# Antibody Fv variants against a KOW domain-containing protein

The target is a KOW domain-containing protein from Gemmatimonadota: MANIDDCVPGRRARVLQTGVARVAGKTGTIVEVSRTRRPPTGPLKDRVTLDVPGHGEVAFNPADVEVLPDDA

Starting Fv, numbered sequentially along each chain: VH: QVQLVQSGAEVKKPGSSVKVSCKASGGTSKAYSFNWVRQAPGQGLEWMGGINLVVGKANYAQKFQGRVTITADKSTSTAYMELSSLRSEDTAVYYCARTSTIKRLGETLDEVWGQGTTVTVSS VL: QSVLTQPPSASGTPGQRVTISCSGSSSDIDYLSFNWYQQLPGTAPKLLIYDDDDRPSGVPDRFSGSKSGTSASLAISGLQSEDEADYYCAARGIINATWVFGGGIKLTVL

In silico complex, binder last:
């Protein structure tokens, strides 16, 4: 599973077998990365959005993706 | 301080096309998206579509699919929206907005709006 | 297609707290996040709230946002005459990076 710090727009990532089943196992390009906190003392809320060819932009928790090596 | 400067007002005939430009003064070399929102006189805001510059891919509202084309030129930091087959109900102010695709803890969201471009469609 | 419904108008008096609602359809679409925009006459919209409840710098903390299911709310405490404006909610879908705006609500400060 990926850490949000590894999620950089332009990097490739693979969707793991969690969350959005219809795109599981597919790869895409990271197009958006968000880190927020709600409420002020609560846990961090991280999102990574992938452009998955044929499926558009889909948002994930970083735990649901694997960032691929630069040459993948 | 980034500013978005849009092209000037246009008067168009029905059936023609219009192409509006939106130039970011501070450059647009990375993780940004541009969105186009229009507002007819006395009406609300309507999202038309947007483009994510990471992949250069546009997405459109279903209402405009087939009539709108959104593009961008990273080298000039300019986004474009072209609307074809114009009708009188396309008379509106057309806004562009640029939004960062990276949102970090402790930073404000980087979103800037252009001044708007009035397009009038009349015979 | 998703629809966001806002009441057409609301009013309050200076110092009051008002809450503006935004209701999504109960269809099969879940929204990722809600933004709120203020629009003064003759000007471009101004972002007040993003990602449900975050404020950009320069927006007073008397503006606050919240989300419940497919609905969102904007609260304005300590209402001031300059808060008289049109307010729009906007929602981003989880899939296809689409946005939809509510119809807008005219807030009058009496």
């Amino acid at each position: 599973m990926a850490n949000i710090d590894d999620c950089v727009p332009g990097r490739r990532a693979r969707v793991l077998q969690t969350g959005v089943a219809r795109v599981a196992g597919k790869t895409g390009t990271i197009v958006e990365v968000s880190r927020t906190r709600r409420p002020p003392t609560g846990p961090l809320k991280d999102r990574v959005t992938l452009d998955v060819p044929g499926h558009g932009e889909v948002a994930f928790n970083p735990a649901d993706v694997e960032v691929l090596p630069d040459d993948a | 301080q980034v500013q978005l400067v849009q092209s000037g007002a246009e008067v168009k005939k029905p059936g023609s096309s219009v192409k509006v430009s939106c130039k970011a003064s501070g450059g647009t070399s990375k993780a940004y998206s541009f969105n186009w929102v229009r507002q007819a006189p006395g009406q609300g805001l309507e999202w038309m579509g947007g483009i994510n510059l990471v992949v250069g891919k546009a997405n459109y509202a279903q209402k405009f699919q087939g009539r709108v084309t959104i593009t961008a030129d990273k080298s000039t930091s300019t986004a474009y929206m072209e609307l074809s087959s114009l009708r009188s109900e396309d008379t509106a102010v057309y806004y562009c907005a640029r939004t960062s695709t990276i949102k970090r803890l402790g930073e404000t969201l980087d979103e800037v709006w252009g001044q708007g471009t009035t397009v009038t469609v009349s015979s | 297609q998703s629809v966001l419904t806002q009441p057409p108008s609301a009013s309050g008096t200076p110092g009051q707290r008002v809450t503006i609602s935004c209701s999504g359809s109960s269809s099969d679409i879940d929204y990722l996040s809600f933004n709120w925009y203020q629009q003064l006459p003759g000007t471009a919209p101004k972002l007040l709230i993003y990602d449900d409840d975050d404020r950009p710098s320069g927006v007073p903390d008397r503006f606050s946002g919240s989300k419940s299911g497919t609905s969102a709310s904007l609260a304005i405490s300590g209402l001031q005459s300059e808060d008289e404006a049109d307010y729009y909610c906007a929602a981003r879908g989880i899939i296809n990076a689409t946005w939809v705006f509510g119809g807008g609500i005219k807030l009058t400060v009496l």

All structures and binding effects described here are computed, and none is measured.

## Heavy CDR3 and neighboring loops

Step 1 combines heavy K103D with light D54L. Heavy K103 pairs its backbone with target V33 and R35 and rests on S34, while light D54 grazes target T36. The variant is less likely to bind, by the model, and has no reliable pose. The charge reversal may be unfavorable near target E32. The starting Fv remains the parent sequence.

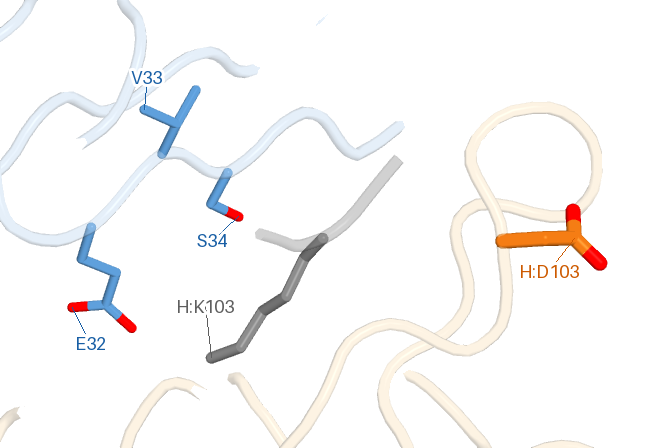
Heavy K103D is overlaid on the parent pose near target E32, V33 and S34, with the old side chain gray, the new one orange and the target blue. Here and below, any dashes link polar atoms that lie close in one sampled model; the description keeps to bonds found in a majority of the models.

Step 2 makes heavy T101N/I102Y/L105Q. T101 touches target E32 and pairs with the V33 backbone, I102 meets target P9, and L105 lies against target R35, T36, R37 and L44, bonding to the R35 backbone. Predicted binding is about unchanged, so the parent sequence stays. Heavy N101 keeps the old contacts and Y102 adds target V33, but heavy Q105 retains only target R37. Gain and loss may cancel.

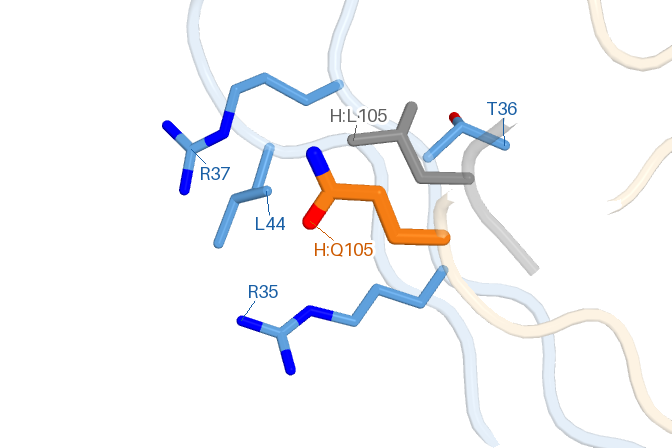
Heavy L105Q is shown beside target R35, T36, R37 and L44.

Step 3 pairs heavy V55Y with light L32Y. The valine sits against target T29, V31 and D51, and the leucine against target R47 and A59. These swaps are predicted to destabilize the complex greatly. No dependable structure emerges, but one or both sites may lack room for a ring.

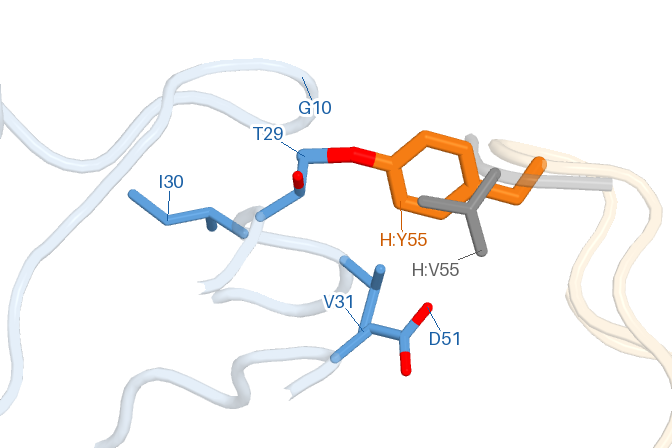
Heavy V55Y is shown with target T29, V31 and D51.

Step 4 introduces heavy K103I/R104I/L105P along the target strand from V33 to R37, where heavy R104 only brushes target R35. The model finds binding about as likely as before. Heavy I103 keeps the backbone pairing and adds target E32, suggesting that this pairing does not require lysine. Heavy P105 stays on the strand but loses target L44 and the R35 hydrogen bond, and light D53 releases target R38. The swaps are not kept.

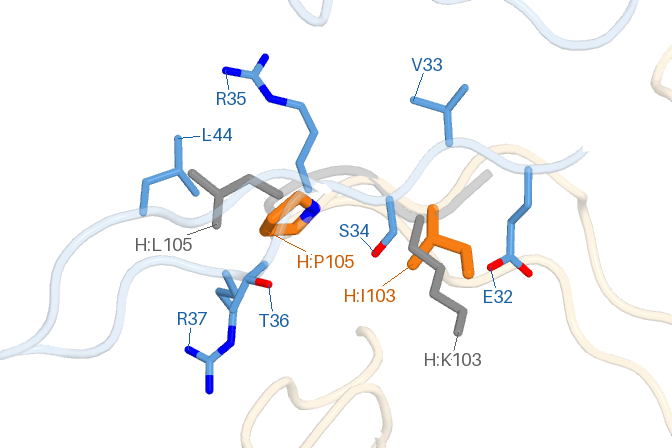
Heavy K103I/L105P is shown along target E32 to R37, with L44.

Step 5 joins heavy K103R/L105I, on the same strand, to light D53P, replacing an aspartate that forms a salt bridge with target R38. Binding becomes less likely, by the model, and the pose is uncertain. Step 4 tolerates losing that bridge, so proline's backbone constraint or the new heavy side chains may matter more.

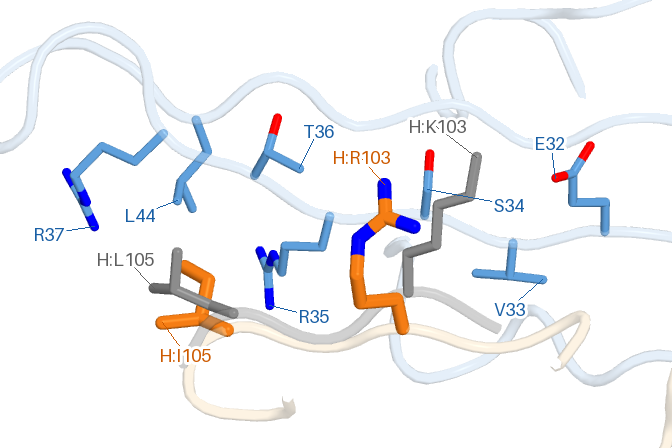
Heavy K103R/L105I is shown with target E32 to R37 and L44.

In step 6, heavy L105Q and light D53W replace the leucine near target L44 and the aspartate bridging to target R38. Predicted stability holds level, and the parent sequence stands. Heavy Q105 keeps its backbone bond to target R35 but lies against R37 alone. Light W53 spreads across target R37 to P40 and bonds to the R37 backbone, possibly compensating.

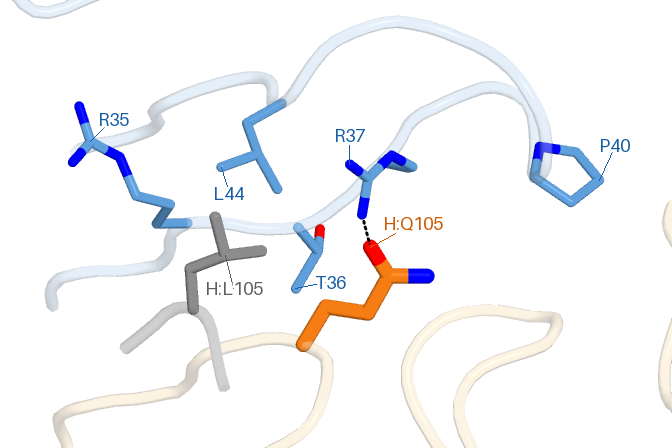
Heavy L105Q is shown near target R35 to R37 and L44, with the old binder overlaid on the new pose.

## Light CDR3 and the CDR2 loops

Step 7 couples heavy I102Y, at target P9, with light R92L, replacing an arginine that bridges to target E32 and E57. The computed effect is neutral, and neither swap is retained. Heavy Y102 again reaches target V33, while light L92 has no lasting contact. Heavy K103 gains a bond to the target R35 backbone but leaves S34, and the light D53 salt bridge and light A97 contact with target E57 disappear. Added packing may offset these losses.

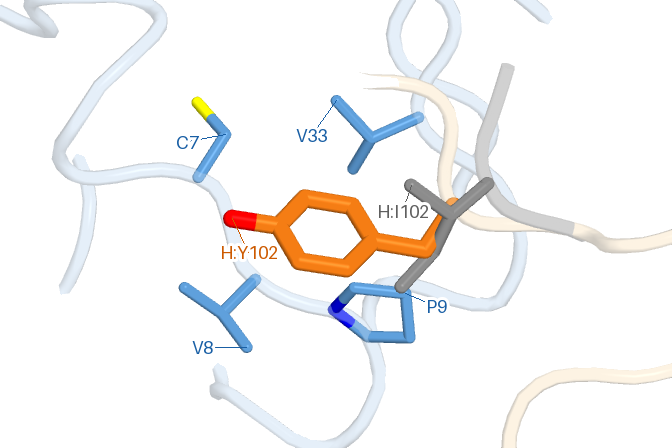
Heavy I102Y is shown beside target C7, V8, P9 and V33.

Step 8 makes heavy T101F and light L32F/I94F. Heavy T101 adjoins target E32 and V33, light L32 meets target R47 and A59, and light I94 skims target E57 to A59. The combination is predicted to destabilize the complex. Crowding is plausible, although no trustworthy pose locates it.

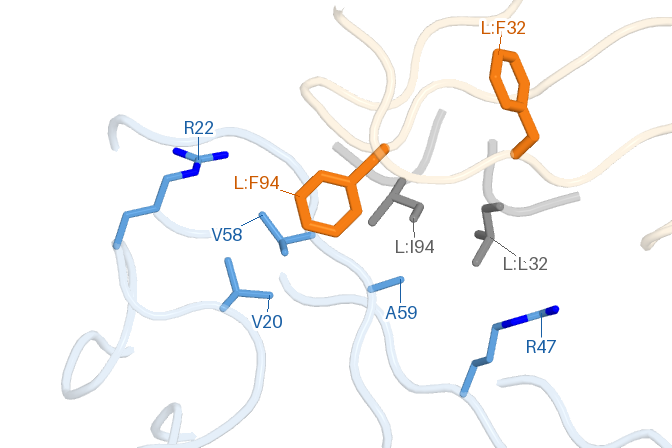
Light L32F/I94F is overlaid on the parent pose near target R22, R47, V58 and A59.

Step 9 combines heavy V54T with light D54E/R92Y. The valine covers target P9 and V31, the aspartate grazes target T36, and the arginine pairs with target E32 and E57. By the model, this variant is less likely to bind. Its placement is unresolved, but a hydroxyl on the nonpolar patch could contribute.

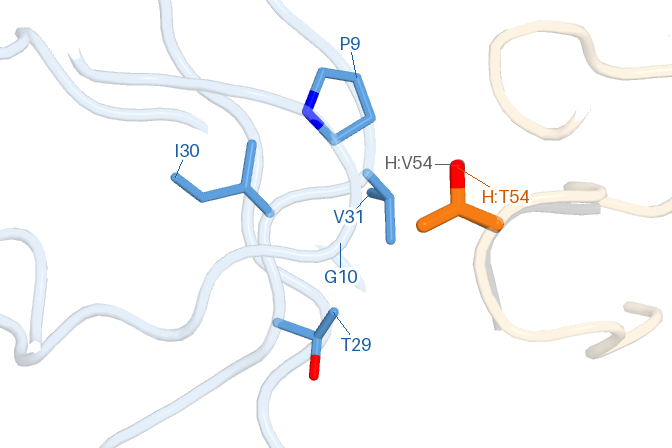
Heavy V54T is shown with target P9, G10 and V31.

Step 10 tests heavy V54W at that patch, with light L32T/D51V. Light L32 rests on target R47 and A59, and light D51 lies at the edge of target S34, T36 and R47. Destabilization is predicted, with no clear pose. Tryptophan may be too large, or the light swaps may give up useful packing and charge.

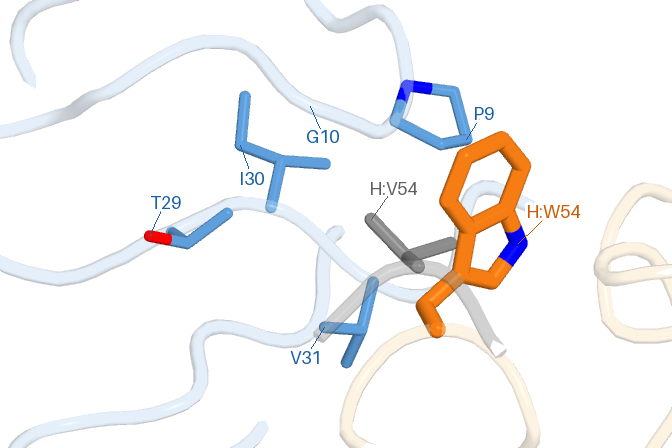
Heavy V54W is shown with target P9, G10 and T29 to V31.

Step 11 makes light D54N/R92L, changing the aspartate that grazes target T36 and the arginine bridging target E32 and E57. The pair is predicted to stabilize the complex, and the variant becomes the parent sequence. Light N54 settles against target T36 and bonds to the R37 backbone, and light D51 also closes onto T36. Light L92 has no persistent partner, and heavy K103 nears the like charge of target R47. Asparagine's ability to donate a hydrogen bond may explain the gain, although the swap is not isolated.

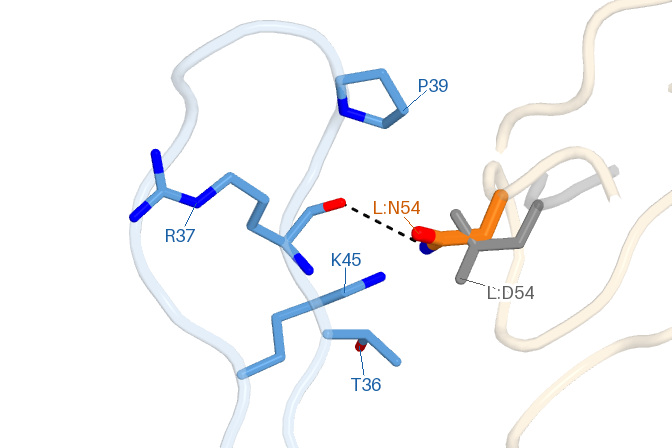
Light D54N is shown beside target T36, R37, P39 and K45.

## Contacts around target T36, K45 and E57

Step 12 combines heavy L105R with light D51A/I94V. Heavy L105 covers target R35 to R37 and L44. Light D51 now bonds to target T36 and bridges to K45 and R47, while light I94 pairs with the target A59 backbone. The model makes binding far less likely and settles on no pose. Removing an acid and adding arginine probably suits this basic surface poorly.

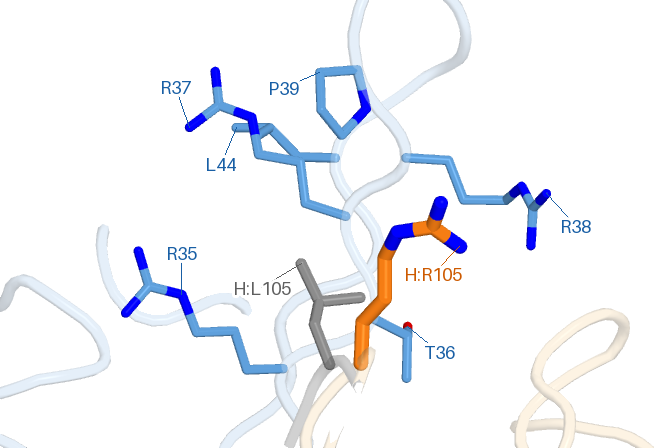
Heavy L105R is shown near target R35 to P39 and L44.

Step 13 joins heavy I102Y/K103V to light N54D. Heavy I102 touches target P9, heavy K103 bridges to target E32 besides pairing with the strand, and light N54 bonds to target R37. The swaps are predicted to destabilize the complex. Heavy Y102 adds target V33, and heavy V103 keeps the pairing without the bridge. Light D54 turns to target T36 and K45, while light D51 loses T36 and heavy L105 loses its bond to target R35. This rearrangement or the missing bridge may be responsible.

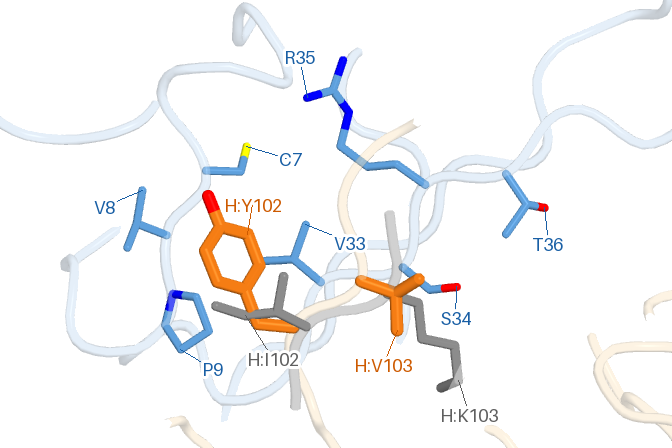
Heavy I102Y/K103V is shown with target P9 and V33 to T36.

Step 14 makes light S33W/N96H. The serine only skims target R47, and the asparagine pairs with the target E57 backbone. Binding is much less likely, by the model. Light W33 meets target R47 and A59, but light H96 pairs with target H55 instead. Heavy V55, K103 and L105 lose interactions with target D51, E32 and R35, respectively, suggesting that added bulk shifts the wider interface.

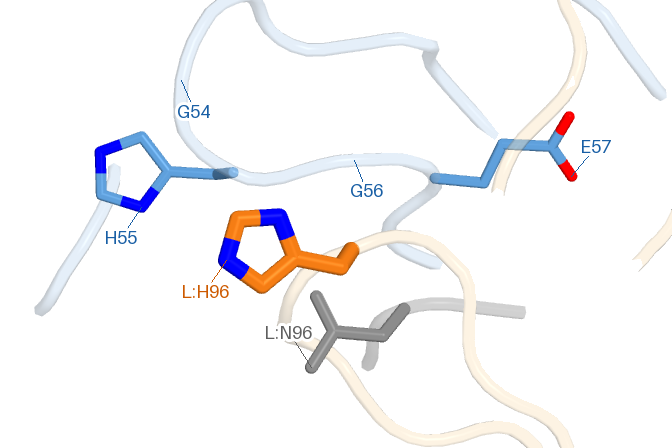
Light N96H is shown beside target G54 to E57.

Step 15 introduces heavy K57D/L105S and light I95Q. The lysine bridges to target D51, the leucine covers target R35 to R37 and L44, and the isoleucine brushes target R22, H55 and E57. Strong destabilization is predicted, without a reliable structure. Repulsion from target D51 and lost leucine packing are both plausible causes.

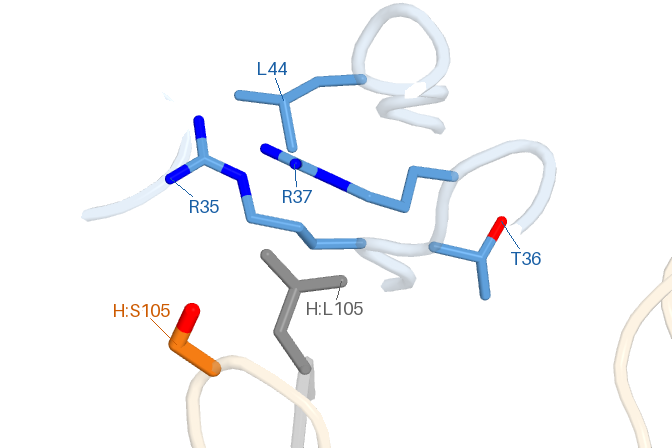
Heavy L105S is overlaid on the parent pose near target R35 to R37 and L44.

Step 16 combines heavy V54F, at target P9 and V31, with light D53Q/N54Y. Light D53 lies against target R38 and P39 and bridges to K45, while light N54 holds target T36 and R37. The variant is far less likely to bind, by the model, and its contacts are uncertain. The rings may fit poorly, and glutamine cannot form the salt bridge.

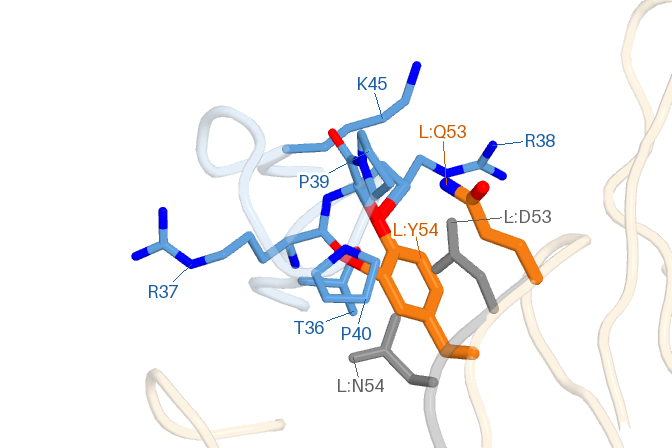
Light D53Q/N54Y is shown with target T36 to P40 and K45.

Step 17 makes heavy I102Y and light L92R/N96G. Heavy I102 meets target P9, light L92 lacks a steady partner, and light N96 pairs with the target E57 backbone. The swaps are predicted to stabilize the complex greatly, and all enter the parent sequence. Heavy Y102 spans target P9 and V33, light R92 regains its bridges to target E32 and E57, and light G96 preserves the backbone bond. Heavy A31 reaches target P9, heavy T101 bonds to the target V31 backbone, and heavy K103 no longer sits close to target R47. Because earlier variants with heavy Y102 show no net gain, the benefit may depend on the restored charge, glycine's flexibility or the combination.

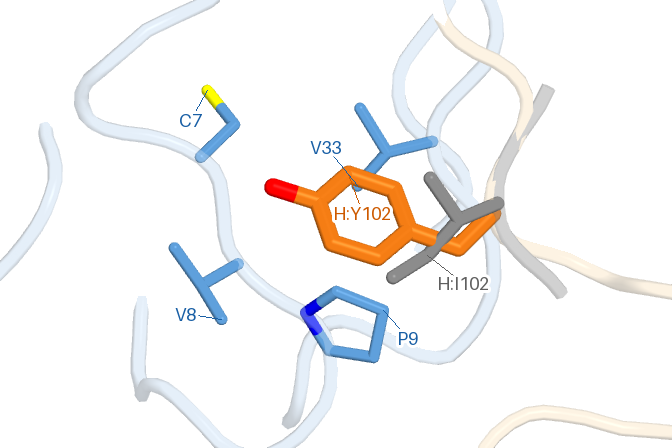
Heavy I102Y is shown with target C7, V8, P9 and V33.

Step 18 joins heavy V55K to light D51E/G96Y. The valine contacts target T29, V31 and D51, the aspartate holds target T36, K45 and R47, and the glycine pairs with target E57. The model predicts a greatly destabilized complex. Heavy K55 gains a bridge to target D51, but light E51, although bonding to target S34, loses the K45 bridge and approaches the like charge of E32. Light Y96 and N54 lose their bonds to the target E57 and R37 backbones. These disruptions apparently outweigh the new contacts.

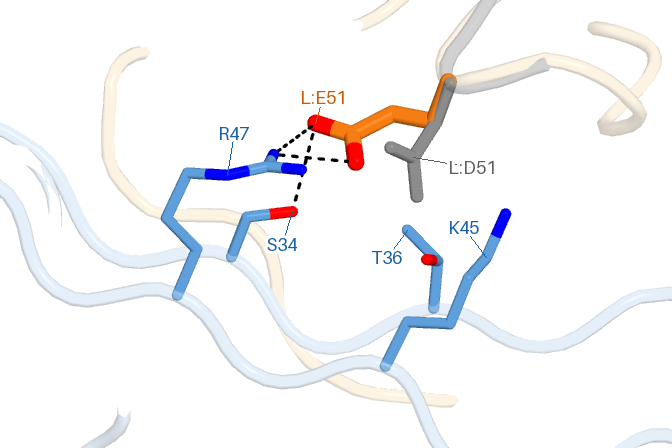
Light D51E is shown beside target S34, T36, K45 and R47.

## The whole interface

The best design comes from step 17 and differs from the start by heavy I102Y and light D54N/N96G. It is far more likely to bind than the starting Fv, by the model, and its interface is predicted with moderate confidence.

Its sequence is: VH: QVQLVQSGAEVKKPGSSVKVSCKASGGTSKAYSFNWVRQAPGQGLEWMGGINLVVGKANYAQKFQGRVTITADKSTSTAYMELSSLRSEDTAVYYCARTSTYKRLGETLDEVWGQGTTVTVSS VL: QSVLTQPPSASGTPGQRVTISCSGSSSDIDYLSFNWYQQLPGTAPKLLIYDDDNRPSGVPDRFSGSKSGTSASLAISGLQSEDEADYYCAARGIIGATWVFGGGIKLTVL

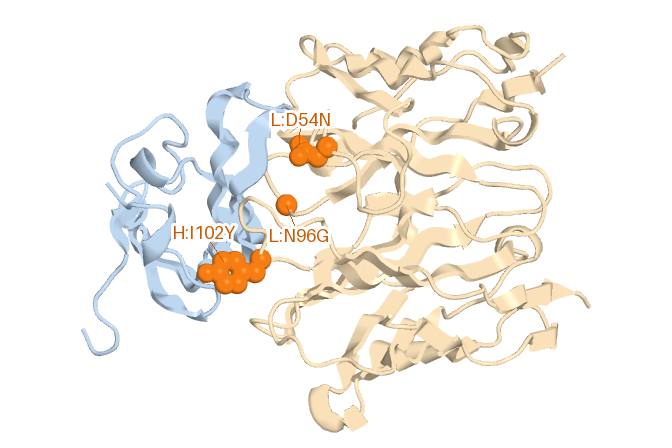
The complex is shown with the target pale blue, the binder pale orange and the side chains that differ from the start as orange spheres.

The predictions favor a heavy CDR3 that pairs its backbone with target V33 and R35 through positions 101 and 103, where some side-chain variation is tolerated. The best design covers target P9 and V33 with heavy Y102 and reaches target L44 with heavy L105. Around target V31, the preferred arrangement has compact valines at heavy 54 and 55, a hydrogen bond from heavy N52, and a positive heavy K57 facing target D51.

On the light chain, the predictions favor aspartates at 51 and 53 near target K45 and R47, a neutral hydrogen-bond donor at light 54, and leucine at light 32. Arginine at light 92 complements target E32 and E57, while glycine at light 96 keeps the backbone pairing with E57.

The model disfavors variants with aromatic rings at heavy 54 or 55 or light 32, 33 or 96, acids at heavy 57 or 103, or a replacement for light D51. Every step changes several residues, so these preferences for individual positions remain inferences.